Reading an antibody interface with RimM

Target, ribosome maturation factor RimM from Flavobacteriales: MEGYFQLGYIKKKHGFKGAVVLFLDTDNPSYYESINVLFVNDSDTTVLPYFISSNKKLKSNEWILNFEDVSSEEQSSRLIGKAVFLPENMLPSLNPEQFYYHEIIGYKAIDSASSGDMIVLDVIDRPLQPLIRVKNIETEKTSLIPLVDHFIKNIDKKSRMIELCAHPDLYTI

Starting antibody Fv: VH: EVQLLESGGGLVQPGGSLRLSCAASGFTFSDDLFAWVRQAPGKGLEWVSLLIWKENVKYYADSVKGRFTISRDNSKNTLFLQMNRLRVEDTAVYFCVRESLEDDDVNELWGRGTLVTVSS VL: DIQMTQSPSTLSASVGDRVTMTCRASQTKFMRIAWYQQKPGKAPKLLIYQDSSLGSGIPSRFSGSGSGTEFTLTISSLQPDDVATYYCQQSLGPPTFGLGTKVEIK

Computed backbone of the complex, before any changes:
Amino acid sequence: MEGYFQLGYIKKKHGFKGAVVLFLDTDNPSYYESINVLFVNDSDTTVLPYFISSNKKLKSNEWILNFEDVSSEEQSSRLIGKAVFLPENMLPSLNPEQFYYHEIIGYKAIDSASSGDMIVLDVIDRPLQPLIRVKNIETEKTSLIPLVDHFIKNIDKKSRMIELCAHPDLYTI
Amino acid sequence: EVQLLESGGGLVQPGGSLRLSCAASGFTFSDDLFAWVRQAPGKGLEWVSLLIWKENVKYYADSVKGRFTISRDNSKNTLFLQMNRLRVEDTAVYFCVRESLEDDDVNELWGRGTLVTVSS
Amino acid sequence: DIQMTQSPSTLSASVGDRVTMTCRASQTKFMRIAWYQQKPGKAPKLLIYQDSSLGSGIPSRFSGSGSGTEFTLTISSLQPDDVATYYCQQSLGPPTFGLGTKVEIK
Repeated sequence: MEGYFQLGYIKKKHGFKGAVVLFLDTDNPSYYESINVLFVNDSDTTVLPYFISSNKKLKSNEWILNFEDVSSEEQSSRLIGKAVFLPENMLPSLNPEQFYYHEIIGYKAIDSASSGDMIVLDVIDRPLQPLIRVKNIETEKTSLIPLVDHFIKNIDKKSRMIELCAHPDLYTI
Repeated sequence: EVQLLESGGGLVQPGGSLRLSCAASGFTFSDDLFAWVRQAPGKGLEWVSLLIWKENVKYYADSVKGRFTISRDNSKNTLFLQMNRLRVEDTAVYFCVRESLEDDDVNELWGRGTLVTVSS
Repeated sequence: DIQMTQSPSTLSASVGDRVTMTCRASQTKFMRIAWYQQKPGKAPKLLIYQDSSLGSGIPSRFSGSGSGTEFTLTISSLQPDDVATYYCQQSLGPPTFGLGTKVEIK
């Protein structure tokens, strides 16, 4: 979507009166606490504004939102799974070393211990141990890699790439 | 009621071995993340070992690597920690901790802990 | 490993006071902060995860904030039930905990 960046997506409905759960795909959800409008995709090429009437934090990256003019379960159900956008000029700058787990979804992943290039399918953000799910591009086999500090060699936001150095035993080949 | 129950702690001499167990009550282990976390008397918390149940992925803190082995028994729905070549500094309450990998929401379950004392 | 430094080590306050404690990470890498409450003889209880998300059944007087290397836990109005030791924990493995902040009532 030209001129916009994706903030996240509508994850699920909440209750029966039009509330939804927004997943925020950002390292700093609190930066956006004052936003009163979101842009939800209507088609592959268009977005529509939705004005926020209430915002309650469920988790750091999940908010319960009500929108003006979305007051029934039928209306909210039409929003489920849709991407949510903001204008690009609202994108905050980040410290180069600072990175958010969910930001790397869709990144290319490389590791000399793997038999080929991979793509990050998911980040399972758990306090006990965050995990990343990667898929080998050629074989389509998936692996679940503990996100351990010394397994992370490099993260390059421009090329959307993560370089890993995990143990070979962690890859399903 | 859903809970974790640790057992197998006790008094052991330096160089000895113990095997800790962690069993589920009220649920079956499946797509779960497990850890052992310990706390020395009057001290803070220290992560010891990790097991991703379904994939059988294991990881260890440097302080225990080569001495401790985390394992599972699917038929018994039980997590284990085999502790060998025990040292005085391994004296702690050992907690079993579980998080579900199936839920989007974080649901963290702690056992009550089992005391391991390593003393001459 | 990422080291977590908590301050203060002990905090005394009156019922109703706003209480703030801090946790500093040795690195600003790819991590999230959790906060745990522990009462004597009990297992730790998850209060806050992913920096600012409330754990299940946790009163709204608890809040977490911060980013980069500095993180805070705030109790907006201290209650007698909040007397405990509080630990921060970074989740980028291997997970590491601070040494704790003991909260007492004056």

The site includes a protruding run of loop residues at 125–130, a patch around Tyr101, and the segment from Leu144 to Ile155. Antibody residues are marked HC (heavy chain) or LC (light chain), numbered sequentially along each; unmarked residues are the target's. Every structure and outcome here is computed, not measured. Each design is compared with the baseline, the best so far.

Design 1 has valine in place of HC Ile52, glutamate in place of HC Lys54 and asparagine in place of LC Gly93. Is it predicted to enhance affinity, reduce it, or neither?

Result: Reduce it, greatly. No reliable pose emerges. In the baseline, LC Gly93 in CDR-L3 forms backbone hydrogen bonds with Leu147 and Asp149, an approach that a side chain might obstruct.

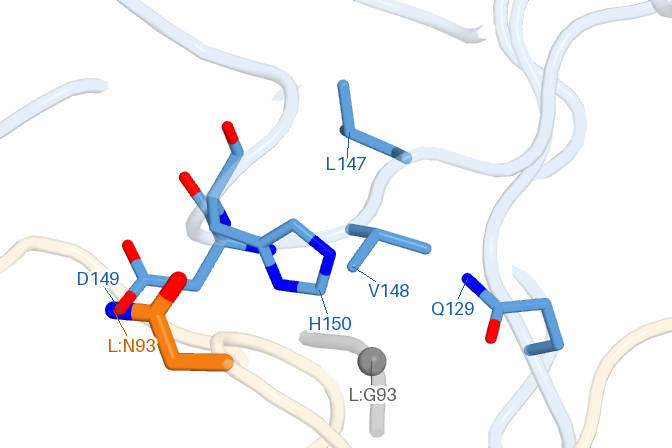
Asparagine in place of LC Gly93, overlaid on the baseline pose near Leu147 and Asp149 (old residue gray, new orange, target blue). Here and below, any dashes link polar atoms that lie close in one sampled model; the text goes by what most predictions agree on, which may be fewer bonds.

Design 2 has histidine in place of HC Leu33, asparagine in place of LC Lys29 and lysine in place of LC Gly93. True or false: predicted binding improves?

Result: False; it falls sharply, leaving no trustworthy pose. The changes remove a leucine lying against Leu128 and Gln129, a lysine salt-bridged to Asp149, and the glycine again. Any could be responsible.

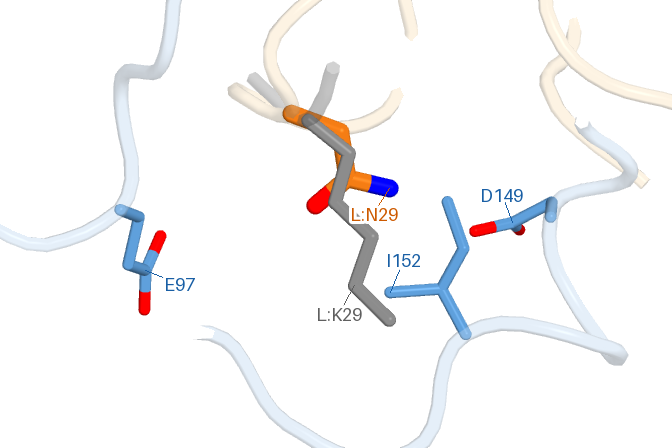
Asparagine in place of LC Lys29, overlaid on the baseline pose near Asp149 and Ile152.

Design 3 has tyrosine in place of HC Leu50 and leucine in place of HC Glu55, both in CDR-H2. Is the predicted effect on affinity positive, negative or null?

Result: Negative. The tyrosine adds a hydrogen bond to Gln129, but HC Ala35 loses Leu128 and HC Tyr59 loses Val148, suggesting crowding by the ring. The new leucine only grazes the target.

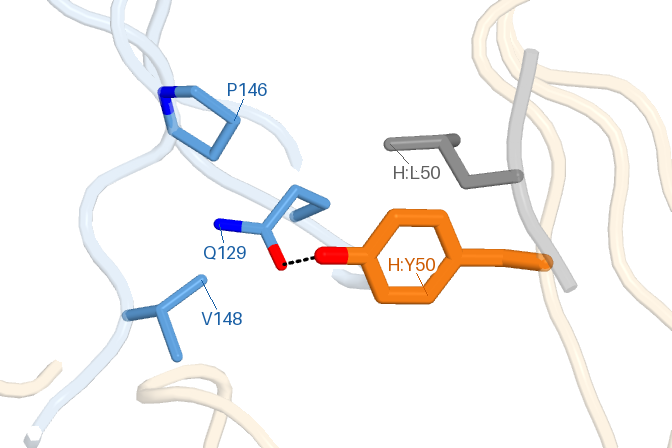
Tyrosine in place of HC Leu50, with Gln129, Pro146 and Val148.

Design 4 has glutamine in place of HC Glu55, aspartate in place of HC Tyr59 and alanine in place of LC Ser53. What is the computed verdict?

Result: Beneficial; this becomes the baseline. Where glutamate only brushed Leu144, glutamine hydrogen-bonds to its backbone and rests against Ser143, Leu144 and Ile173. That may outweigh the tyrosine's lost packing on Val148 and Phe151 and the serine's lost hydrogen bonds to Ser60.

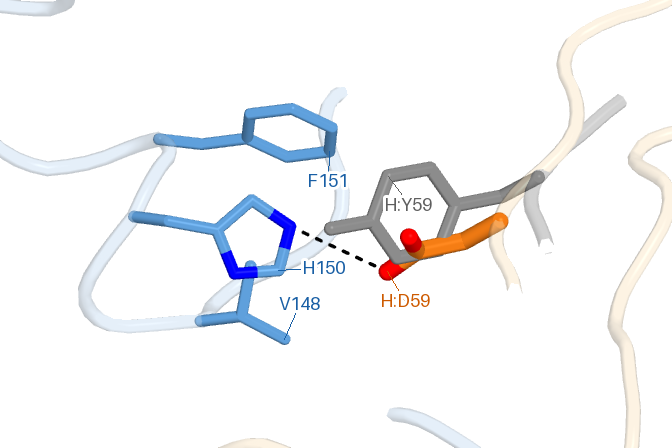
Aspartate in place of HC Tyr59, with Val148, His150 and Phe151.

Design 5 has glutamate in place of both HC Lys54 and HC Asp105. Which way does predicted binding move?

Result: It stays about level. HC Lys54 hardly reached the target, and the salt bridge from HC Asp105 in CDR-H3 to the target's Lys59 disappears at no evident cost.

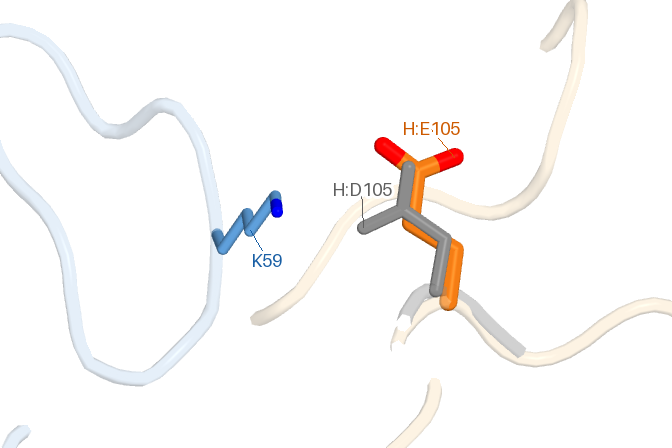
Glutamate in place of HC Asp105, with the target's Lys59.

Design 6 has methionine in place of both HC Lys54 and HC Val57, and glutamate in place of HC Asp103. How would you categorise its predicted affinity?

Result: Essentially unchanged. HC Met57 reaches beyond Leu170 to Pro146 and Phe151, but the pose shifts and LC Thr28 loses its hydrogen bond to Gln98. HC Glu103 keeps the backbone bond to Arg126.

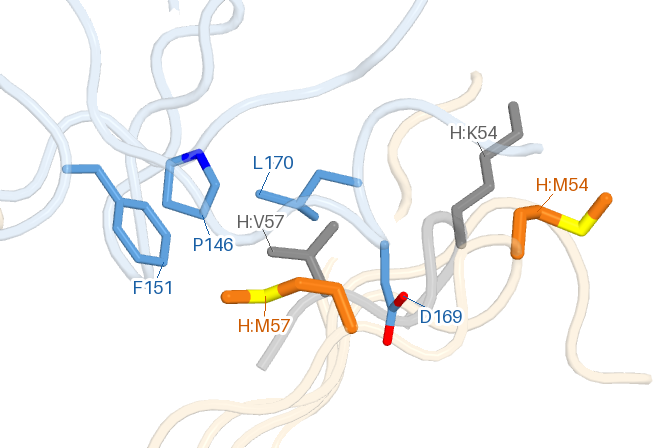
Methionine in place of HC Val57 and HC Lys54, with Pro146, Phe151 and Leu170.

Design 7 has valine in place of HC Ile52, alanine in place of HC Asp103 and arginine in place of LC Pro94. True or false: the model favors it?

Result: False; predicted binding is about the same. The shorter valine gives up Leu131 and Leu144, while the shifted pose gains contacts elsewhere. Alanine still bonds to Arg126 through its backbone, and the arginine merely skims His150.

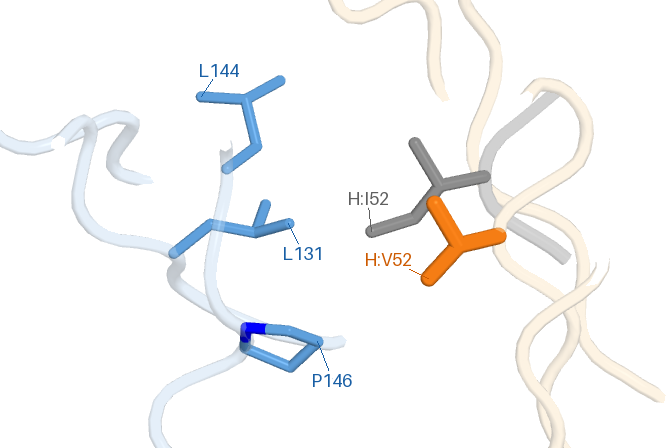
Valine in place of HC Ile52, with Leu131, Leu144 and Pro146.

Design 8 has glutamate in place of both HC Lys54 and LC Arg32, and threonine in place of LC Pro95. Is the modelled effect positive, negative or null?

Result: Positive, and all three changes carry forward. Surprisingly, LC Glu32 in CDR-L1 trades a salt bridge with Asp125 for a nearby like charge. The other two new residues make little or no contact. The gain may come from the shifted pose, in which LC Phe30 picks up Ile104, Ile152 and Ile155.

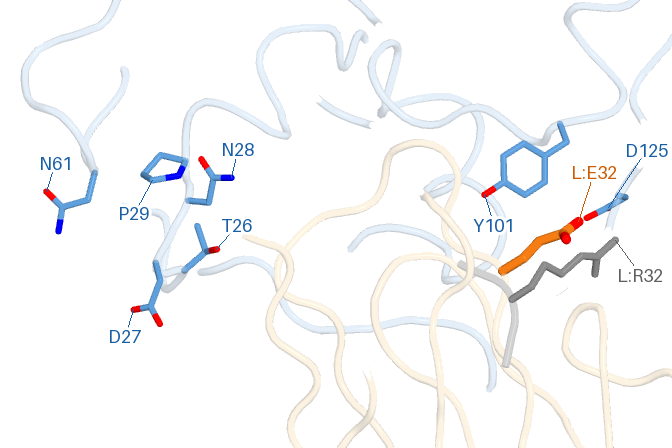
Glutamate in place of LC Arg32, with Asp27, Tyr101 and Asp125.

Design 9 has leucine in place of LC Phe30, arginine in place of LC Glu32 and methionine in place of LC Gly93. What is the predicted verdict?

Result: Detrimental. The Asp125 salt bridge returns, but leucine leaves the hydrophobic pocket that the phenylalanine filled, and methionine loses the glycine's backbone bonds. The charge pair apparently cannot compensate.

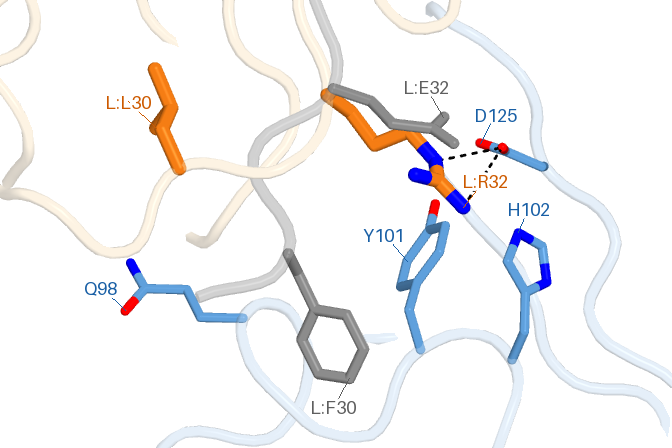
Leucine in place of LC Phe30 and arginine in place of LC Glu32, with the baseline overlaid, near Gln98, Tyr101 and Asp125.

Design 10 has aspartate in place of both HC Ser100 and LC Phe30, and glycine in place of HC Asp103. In which direction is binding predicted to go?

Result: Steeply downward. Both HC positions keep their backbone bonds to Arg126, pointing suspicion at LC Asp30. It touches Tyr100 and bonds to the Tyr101 backbone but abandons the three isoleucines, which would be poor company for a charge.

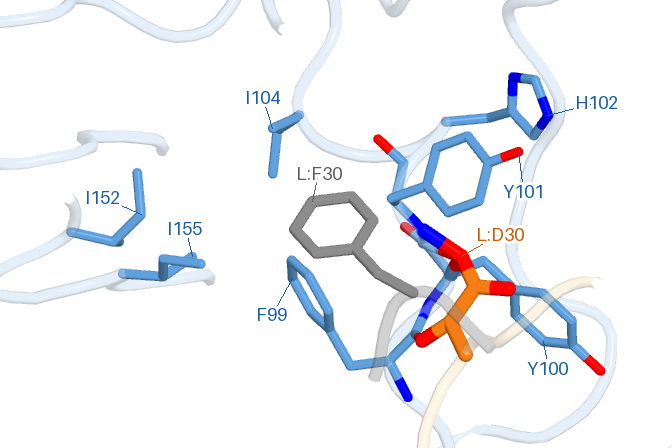
Aspartate in place of LC Phe30, with Tyr100, Tyr101, Ile104, Ile152 and Ile155.

Design 11 has leucine in place of HC Val57 and tyrosine in place of HC Asp59. Is it predicted to be affinity-enhancing, affinity-reducing or neutral?

Result: Affinity-enhancing, making it the new baseline. Leucine keeps the Leu170 contact, and the restored tyrosine lies against Pro146 and Phe151, whereas aspartate scarcely touched Val148. Better cover of this nonpolar surface probably helps, so design 4 may have improved despite its aspartate.

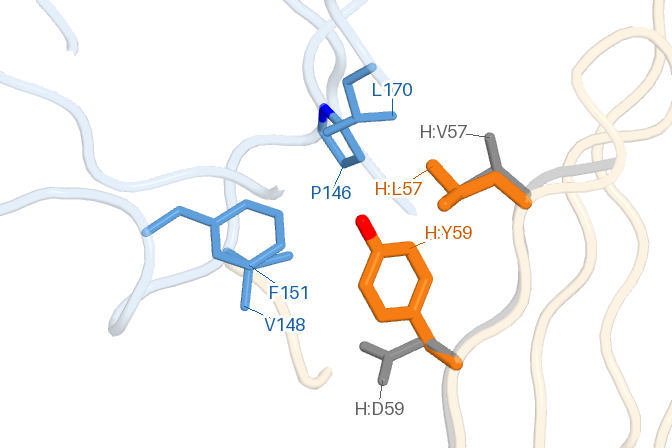
Leucine in place of HC Val57 and tyrosine in place of HC Asp59, with the previous baseline overlaid, near Pro146, Phe151 and Leu170.

Design 12 has serine in place of both LC Thr28 and LC Gly93, and valine in place of LC Phe30. True or false: predicted binding strengthens?

Result: False; it weakens greatly. Valine drops out of the pocket, LC Ser28 loses the bond to Gln98, and even a small serine at LC 93 forfeits the backbone pairing with Leu147 and Asp149.

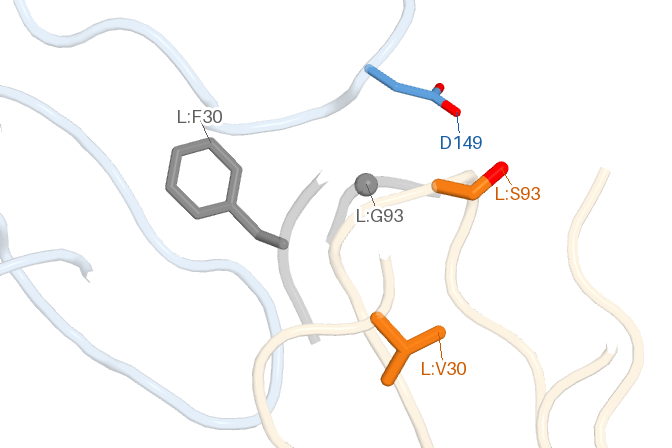
Valine in place of LC Phe30 and serine in place of LC Gly93, with the baseline overlaid, near Asp149.

Design 13 has proline in place of LC Ser91 and leucine in place of LC Gly93. Is the computed effect on affinity positive, negative or null?

Result: Strongly negative, with no dependable pose. Proline lacks the hydroxyl of LC Ser91, which hydrogen-bonds to Tyr101 and sits against Pro127. Together the changes probably distort CDR-L3.

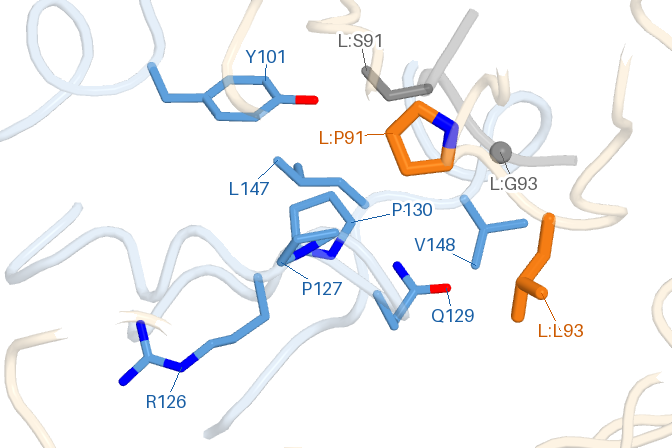
Proline in place of LC Ser91 and leucine in place of LC Gly93, with Tyr101, Pro127 and Leu147.

Design 14 has asparagine in place of HC Leu33, valine in place of HC Ile52 and isoleucine in place of LC Ser91. What is the model's verdict?

Result: Highly detrimental; the pose is uncertain. The valine was tolerated in design 7. Likelier causes are losing HC Leu33, which lay against Arg126 and Gln129, or adding bulk beside Pro127.

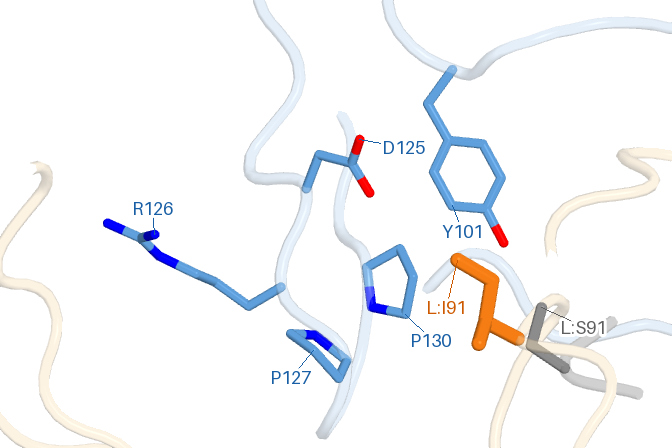
Isoleucine in place of LC Ser91, with Tyr101, Arg126 and Pro127.

Design 15 has phenylalanine in place of HC Leu101 and glutamate in place of HC Asp105. Which way does it push predicted binding?

Result: Downward. The phenylalanine loses leucine's contact with Leu131, the pose shifts, and HC Ser100 and HC Asp103 release Arg126. The glutamate appeared in neutral design 5, so the ring is the likelier cause.

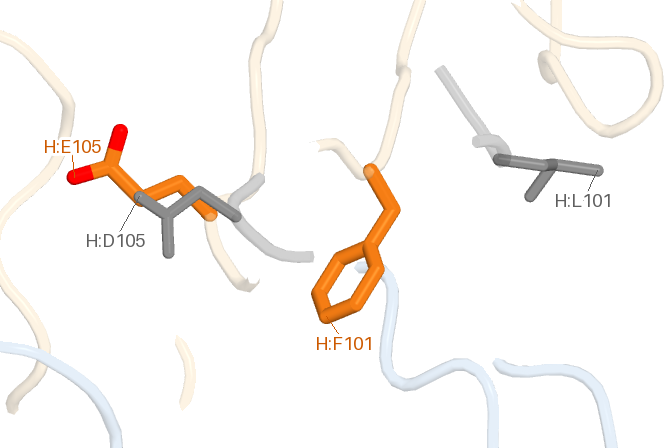
Phenylalanine in place of HC Leu101 and glutamate in place of HC Asp105, with the baseline overlaid.

Design 11 is the best overall, with a confident modelled interface and far better predicted binding than the start. It carries HC Glu54, Gln55 and Leu57, and LC Glu32, Ala53 and Thr95.

Its sequence: VH: EVQLLESGGGLVQPGGSLRLSCAASGFTFSDDLFAWVRQAPGKGLEWVSLLIWEQNLKYYADSVKGRFTISRDNSKNTLFLQMNRLRVEDTAVYFCVRESLEDDDVNELWGRGTLVTVSS VL: DIQMTQSPSTLSASVGDRVTMTCRASQTKFMEIAWYQQKPGKAPKLLIYQDSALGSGIPSRFSGSGSGTEFTLTISSLQPDDVATYYCQQSLGPTTFGLGTKVEIK

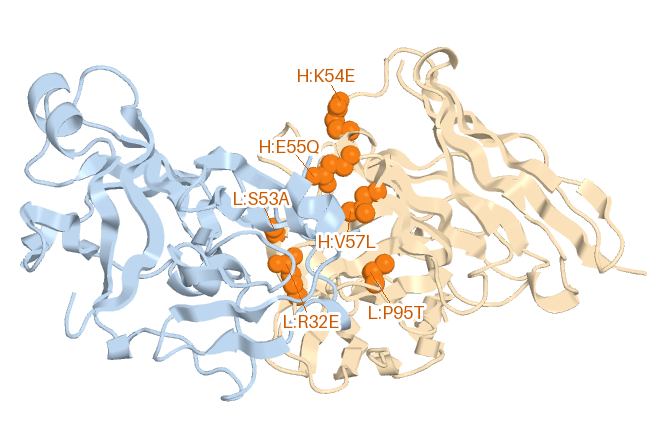
The final complex, target pale blue and antibody pale orange, with side chains that differ from the start as orange spheres.

Since changes always came in groups, lessons about single positions are inferences. The predictions favor phenylalanine at LC 30, filling the pocket of Phe99, Tyr100, Tyr101, Ile104, Ile152 and Ile155; glycine at LC 93, pairing with the backbone of Leu147 and Asp149; and a small hydroxyl side chain at LC 91. They favor leucines at HC 33, 50 and 101 around residues 126–131, glutamine at HC 55, and nonpolar cover of Pro146, Phe151 and Leu170 from HC Leu57 and HC Tyr59.

HC 54 and HC 103 appear tolerant, and salt bridges to the target's Lys59 and Asp125 seem dispensable. The predictions argue against any side chain at LC 93, smaller or charged residues at LC 30, and aromatic rings at HC 50 or HC 101.